# Swapping side chains on a minibinder for an HTH cro/C1-type domain-containing protein

The target was an HTH cro/C1-type domain-containing protein.

Target sequence: MQISSLGAAIRRYRKVAGLTQAELGEKTGFDPKTISRFETGIYMPSIEALFLLANVLDVQLKAFFADMNDEDEQRAYLFGVIHKATPKDLGKLIAAVDQALSKP

Starting binder: SEDDEEVEIVLVPDGQPYVPAEEAGEAEGEALKITRAELRNLPDTVAEFERLFERLLRRKRAAQ

Predicted complex (target, then binder):
């Protein structure tokens, strides 16, 4: 697996879930430093570890390998973010979208 | 789309939750080629994933 892209994906979904590295570690049984090493690409997780991470982060395994430059993958990601967002997070998302689409 | 583009994946051996990446790059895991289309359709269960990996292993061995 491509380690740097995988680590970035794990971090992305951890942040979407609103979890710190310590909180993800508690839910998966990994030490927070091990979570950090997964995210930075220092450690390569096993397939079983990846399924555990996916389950805790409420994503399908394939999400970790999505090409974020592909339009269909971008749409699937954003749809999932919106679907899982809390009311507080929806407000933040609206503001971010307005900022991103305004002219500089 | 680049659905036919192949990337390499490395399996960490059973019984280990992870390995240092430099050890995986030294062929401590199985390096297998998988297409972008296959990555988009990765199964959601360990059992189905194991069957996929067995197929990828057979594909690799047939190419040797």
């Amino acid at each position: 697996m491509q380690i740097s892209s995988l680590g970035a994906a794990i971090r992305r979904y951890r942040k979407v879930a609103g979890l710190t590295q310590a909180e993800l570690g508690e839910k998966t049984g990994f030490d927070p430093k091990t979570i950090s090493r997964f995210e930075t690409g220092i450690y390569m997780p096993s397939i079983e570890a990846l399924f555990l991470l996916a389950n805790v982060l409420d994503v399908q395994l394939k999400a970790f390998f999505a090409d974020m430059n592909d339009e269909d993958e971008q749409r699937a990601y954003l749809f999932g973010v919106i679907h899982k967002a809390t009311p507080k997070d929806l407000g933040k998302l609206i503001a971010a979208v307005d900022q991103a689409l305004s002219k500089p | 789309s680049e659905d036919d583009e192949e990337v390499e994946i490395v399996l960490v051996p059973d019984g280990q939750p992870y390995v240092p990446a430099e050890e995986a790059g030294e062929a401590e895991g199985e390096a297998l080629k998988i297409t972008r289309a296959e990555l988009r359709n990765l199964p959601d269960t360990v059992a189905e994933f194991e069957r996929l990996f067995e197929r990828l292993l057979r594909r690799k061995r047939a190419a040797q």

Every structure and binding outcome here was computed, and none was measured.

## Step 1: R36Y and V46A

Swapping R36Y into the binder's second helix and V46A into its third gave a predicted loss. Neither the starting design nor this variant could be placed reliably on the target, so contacts offered no explanation. The starting design remained the reference, the running best on which each step was built.

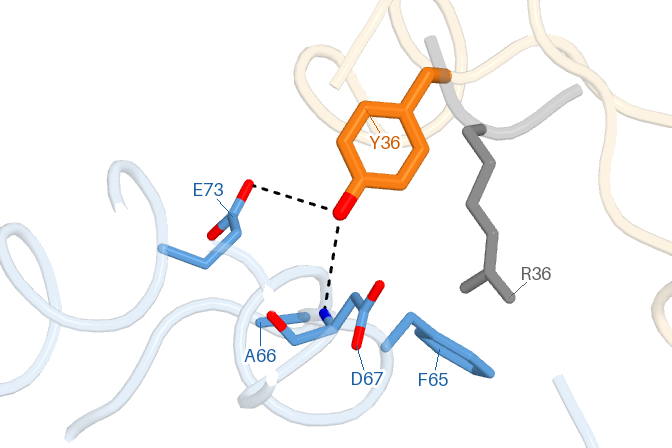
R36Y, with the old side chain in gray, the new one in orange, and target residues F65, A66, D67 and E73 in blue. In every panel, a dashed line is a polar contact in that particular model; the discussion ignores those that don't recur across predictions.

## Step 2: T45V

T45V, in the loop before the binder's third helix, was predicted to weaken binding. Valine traded threonine's hydroxyl for a methyl group while keeping roughly the same shape. Polarity may have mattered here, but the binding mode was still too uncertain to tell.

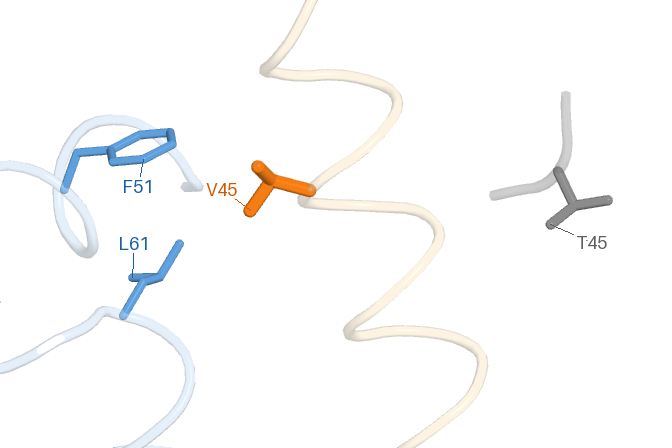
T45V near target F51 and L61, with the old binder laid onto the new pose.

## Step 3: E8D

Shortening an acidic side chain in the binder's first strand with E8D left predicted binding about the same. The new aspartate only grazed target M1, and the reference had no dependable contacts for comparison. The swap was not kept.

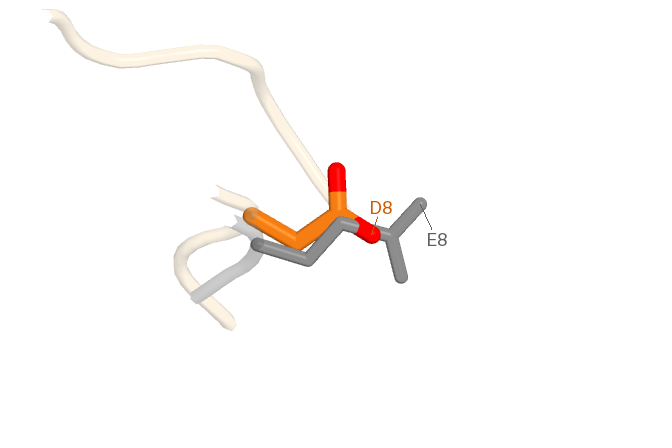
E8D, with no target residue near enough to draw.

## Step 4: T45D and V46Q

Together, T45D and V46Q produced a predicted gain and became part of the reference. Where the starting design had no settled placement, binder Q46 now rested against target F51 from the start of the third helix, and D45 brushed the same ring.

Glutamine can lay its methylene groups on an aromatic surface while leaving its amide in water, and aspartate often stabilizes the beginning of a helix. Either effect could have helped, and the pairing left the credit unresolved.

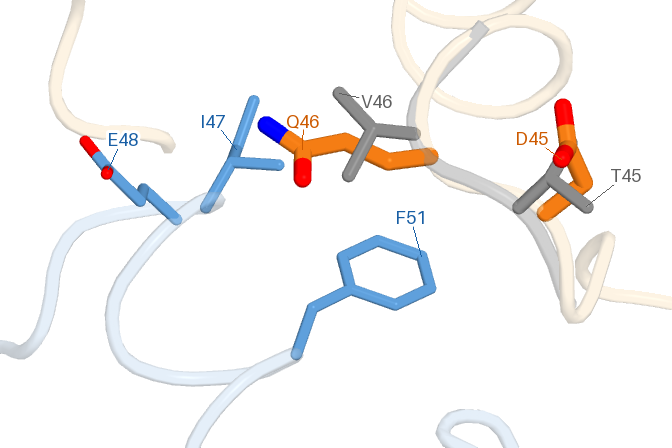
T45D and V46Q beside target I47, E48 and F51.

## Step 5: L42R

The loop swap L42R was predicted to be harmful. Binder L42 had nestled against target K62 and F65, whereas the variant had no trustworthy docking position. Leucine suits a phenyl ring and the hydrocarbon stem of a lysine. Arginine probably fitted less well and brought positive charge close to that lysine.

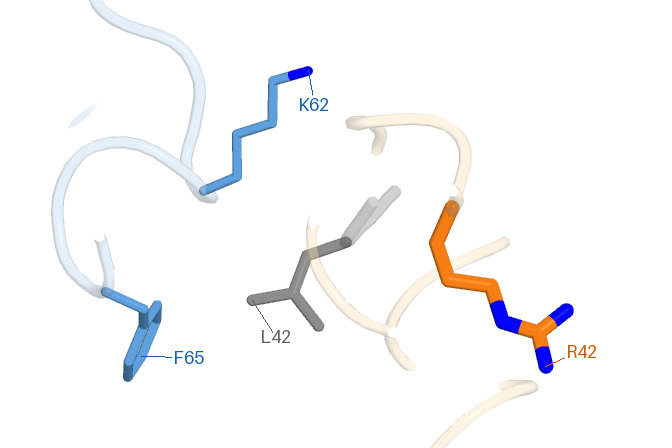
L42R near target K62 and F65, with the variant laid onto the earlier design's pose.

## Step 6: Y18V and D44Y

A predicted loss followed Y18V, in the binder's second strand, and the loop swap D44Y. Binder Y18 had lain against target F30, T34, F38 and Y43. Binder D44 had touched target Q60 and hydrogen-bonded to the backbone of L61.

With both replaced, the model could not place the binder with confidence. Valine was probably too short to span the aromatic patch, while tyrosine was a poor substitute for a compact, charged hydrogen-bond acceptor.

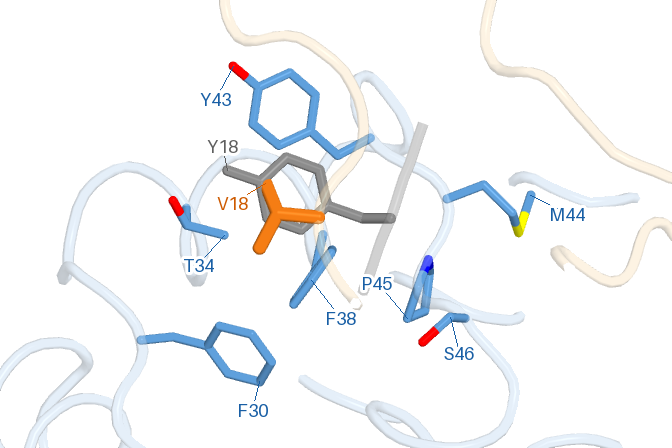
Y18V among target residues including F30, T34, F38 and Y43.

## Step 7: R36M, D44I and F49Y

Combining R36M, D44I and F49Y was predicted to weaken binding sharply. In the reference, binder R36 formed a salt bridge with target D67, binder D44 bonded to the backbone of target L61, and binder F49 sat among target I47, F51 and L61.

The variant lacked a reliable binding mode, and each swap was a plausible cause. Methionine removed the bridging charge, isoleucine's side chain could not hydrogen-bond, and tyrosine added a hydroxyl at a greasy site.

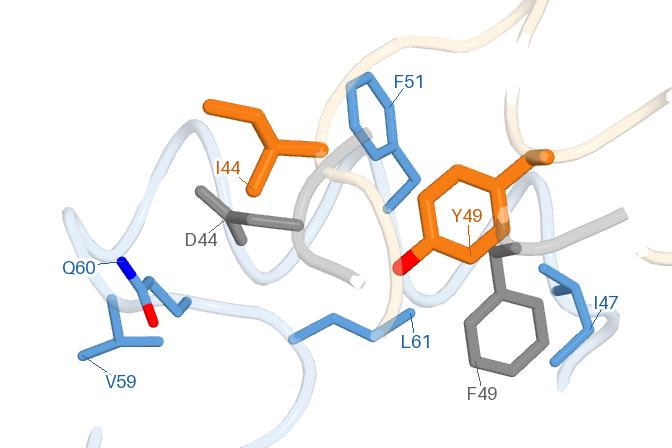
F49Y and D44I with target I47, F51, V59, Q60 and L61.

## Step 8: E8F and D45Y

Replacing two acids with aromatics, E8F and D45Y, brought a predicted loss. Binder E8 had shared a backbone hydrogen bond with target M1, and binder D45 had only skimmed target F51. Neither contact suggested a pocket waiting for a ring. The variant's placement was uncertain, leaving the cause unclear.

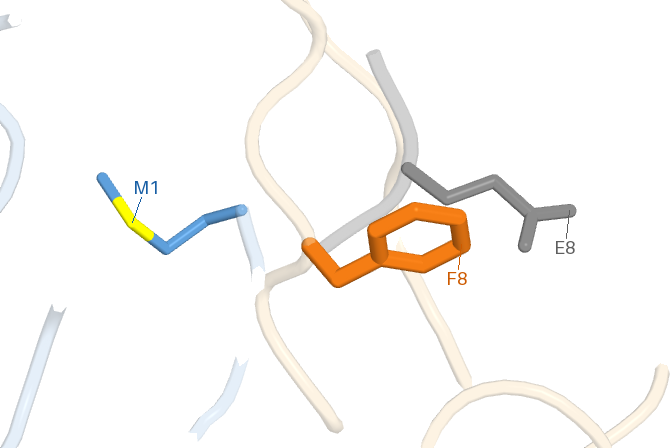
E8F near target M1, with the variant superimposed on the earlier design's pose.

## Step 9: P17L and V19G

P17L and V19G, on either side of binder Y18, were predicted to be harmless but brought no clear gain and were not kept. L17 preserved proline's contact with target F30 and its backbone hydrogen bonds to target S46, and also reached target E48. G19 still paired with the backbone of target M44, although binder A24 lost touch with that residue.

The tolerance probably arose because these hydrogen bonds used the binder's main chain, which survives a change of side chain.

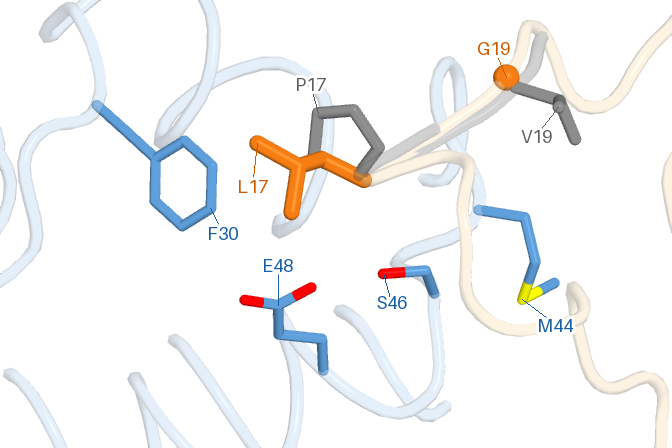
P17L and V19G alongside target F30, M44, S46 and E48.

## Step 10: E23A

E23A, in the binder's first helix, gave a large predicted gain and entered the reference. Neither glutamate nor alanine made a lasting contact with the target, but elsewhere binder I9 came to rest on target F65.

The effect therefore looked indirect. Alanine favors helices, and removing a charge beside binder E22 may have eased repulsion within the binder, though the contacts could not establish this.

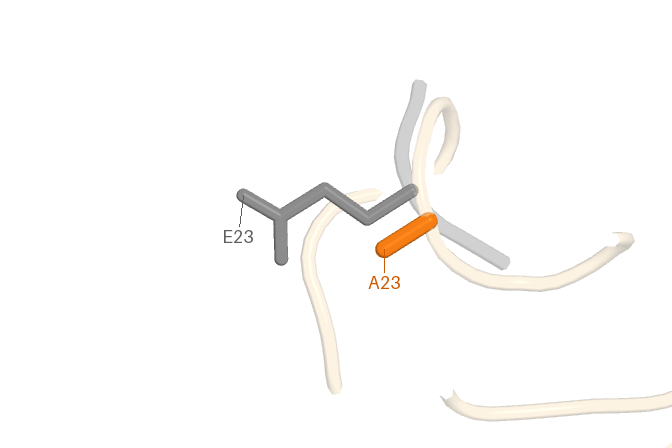
E23A, with no target residue within drawing distance.

## Step 11: D45V and Q46W

The pair D45V and Q46W was predicted to be very harmful. The light touch of binder D45 and the fuller contact of Q46, both with target F51, gave way to an unresolved binding mode. Tryptophan may have been too bulky for the site. Valine at position 45 was also suspect, having caused a predicted loss by itself in step 2.

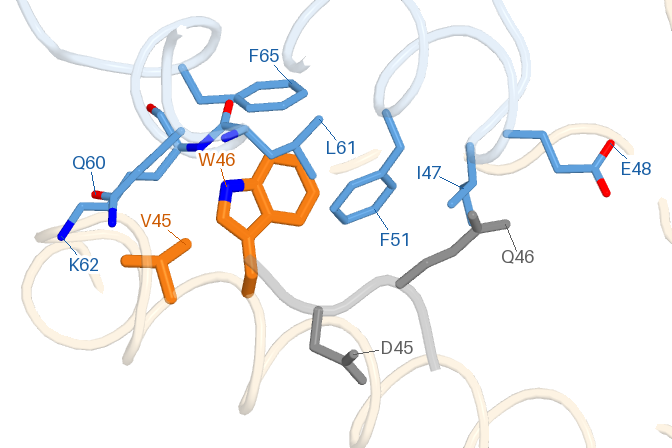
Q46W and D45V near target residues including I47, E48 and F51, with the variant laid onto the earlier design's pose.

## Step 12: P17Q and D44K

With P17Q and D44K came a large predicted loss. Binder Q17 retained proline's contacts with target F30 and S46. Binder K44, however, gave up aspartate's contact with target Q60 and its hydrogen bond to L61, and merely grazed target F51.

That made D44K the likelier cause, although it was not tested alone. Aspartate can accept a hydrogen bond from a backbone NH, and lysine's charged amine cannot.

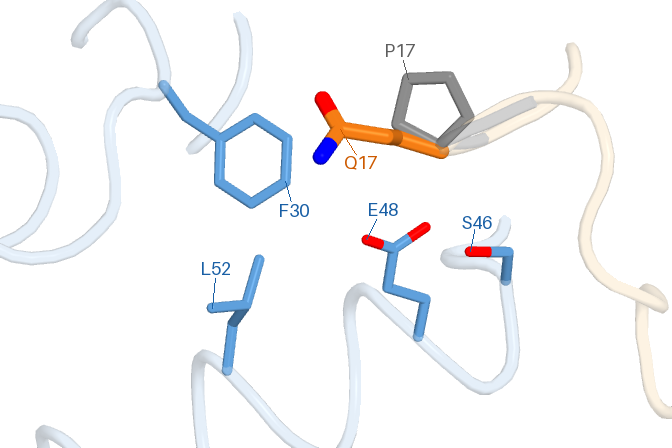
P17Q with target F30, S46, E48 and L52.

## Step 13: Y18L

On its own, Y18L was predicted to weaken binding greatly. Leucine still reached target F38 and Y43 but lost target F30 and T34. The changes spread: binder I9 left target F65, binder P17 left target F30, and the backbone of binder Q16 lost its hydrogen bond to target S46.

Hydrophobicity alone seemed insufficient here. Tyrosine's long, flat side chain probably covered the patch in a way that also held nearby contacts in position.

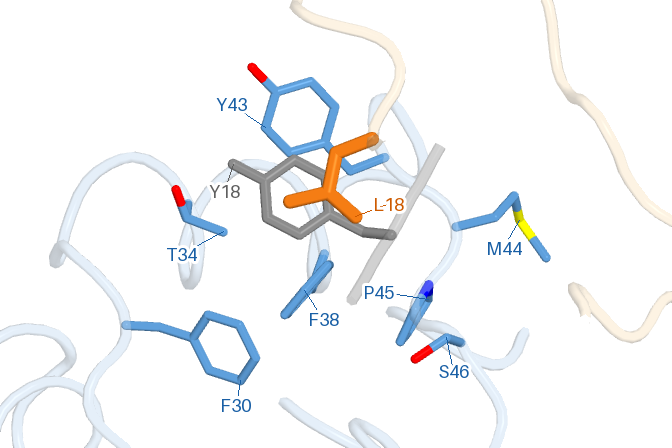
Y18L surrounded by target residues including F30, T34, F38 and Y43.

## Step 14: P17R, Y18I and F49E

The triple swap P17R, Y18I and F49E led to a steep predicted loss. Binder P17 had met target F30 and S46, binder Y18 had covered the aromatic patch, and binder F49 had engaged target I47, F51 and L61. No convincing placement remained.

Isoleucine lacked tyrosine's reach, and glutamate is costly to bury among nonpolar groups. Both patches may have suffered at once, but the swaps' contributions could not be separated.

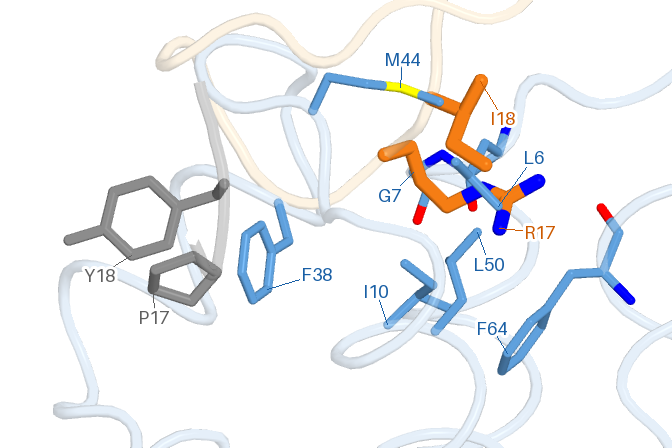
Y18I and P17R with target residues including F38, M44 and L50, the variant overlaid on the earlier design's pose.

## Step 15: A21Y, Q46I and F53Y

Predicted binding hardly moved with A21Y, Q46I and F53Y, so the reference stood. Binder Y21 kept its backbone bond to target I42 and added packing against target I3 and I42. Binder I46 touched target E48 as well as F51, and binder Y53 met target I47 just as phenylalanine had. These sites apparently had room for alternatives, but extra contacts did not add up to a predicted gain.

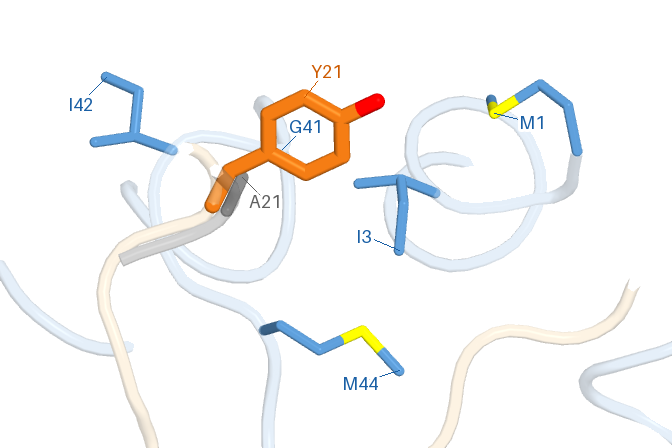
A21Y beside target M1, I3, G41, I42 and M44.

## Step 16: V19Y and F53H

V19Y and F53H were predicted to do considerable harm. Binder Y19 maintained the backbone bond to target M44, and binder H53 stayed against target I47. Elsewhere, binder P20 gained contact with target Y43, while binder D14 and A24 lost their packing against target E48 and M44, respectively.

A bulky tyrosine might have shifted the strand, or the more polar histidine might have been a poorer partner for isoleucine. The contacts did not distinguish between these ideas.

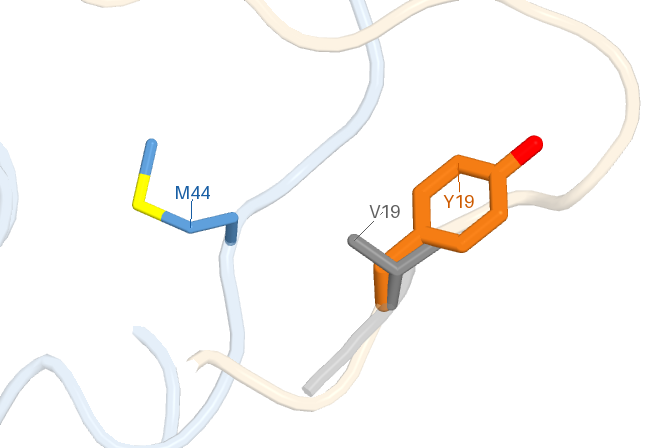
V19Y next to target M44.

## Step 17: Q16P, E30A and E50D

Q16P, E30A and E50D were predicted to strengthen binding, and all three were kept. Binder Q16 had made a backbone hydrogen bond to target S46, which proline only brushed. Binder position 30 had no persistent target contact before or after, and position 50 remained in glancing contact with target I47.

These contacts did not explain the gain. Proline may have stiffened its loop in a useful shape, but no swap was isolated.

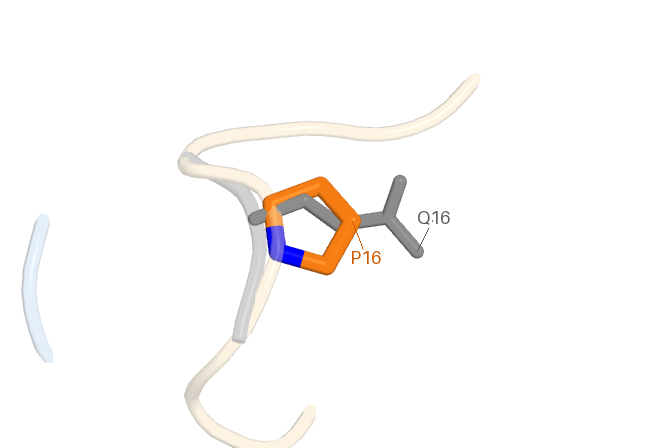
Q16P, with no target residue close enough to show.

## The resulting design

The best design came from step 17 and carried Q16P, E23A, E30A, T45D, V46Q and E50D. It showed a large predicted gain over the start, with a confidently modelled interface.

Final binder: SEDDEEVEIVLVPDGPPYVPAEAAGEAEGAALKITRAELRNLPDDQAEFDRLFERLLRRKRAAQ

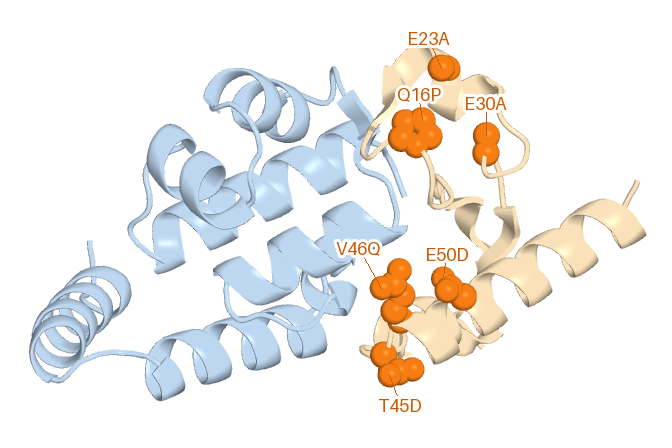
The final complex, with the target in pale blue, the binder in pale orange, and side chains that differ from the start as orange spheres.

## What this target wants from a binder

The predictions favored covering two largely nonpolar patches. Target F30, T34, F38 and Y43 were best served by tyrosine at binder position 18. Target I47, F51 and L61 were met by binder F49, supported by L11, Q46 and F53. Nearby, the aliphatic binder residues I9, L39 and L42 gathered around target F65.

Polar contacts appeared to set the alignment. The main chain at binder positions 8, 12, 17, 19 and 21 paired with target M1, I47, S46, M44 and I42, respectively. Aspartate was favored at binder position 44, where it bonded to the backbone of target L61, as was the D45 and Q46 pair beside it. Away from the interface, alanine was strongly preferred to glutamate at binder position 23.

The clearest binder choices to avoid, each a predicted loss by itself, were leucine at 18, arginine at 42 and valine at 45. Combined swaps also argued, less directly, against replacing D44, adding polarity at 49, using histidine at 53, or placing large aromatics at 8, 19, 45 or 46.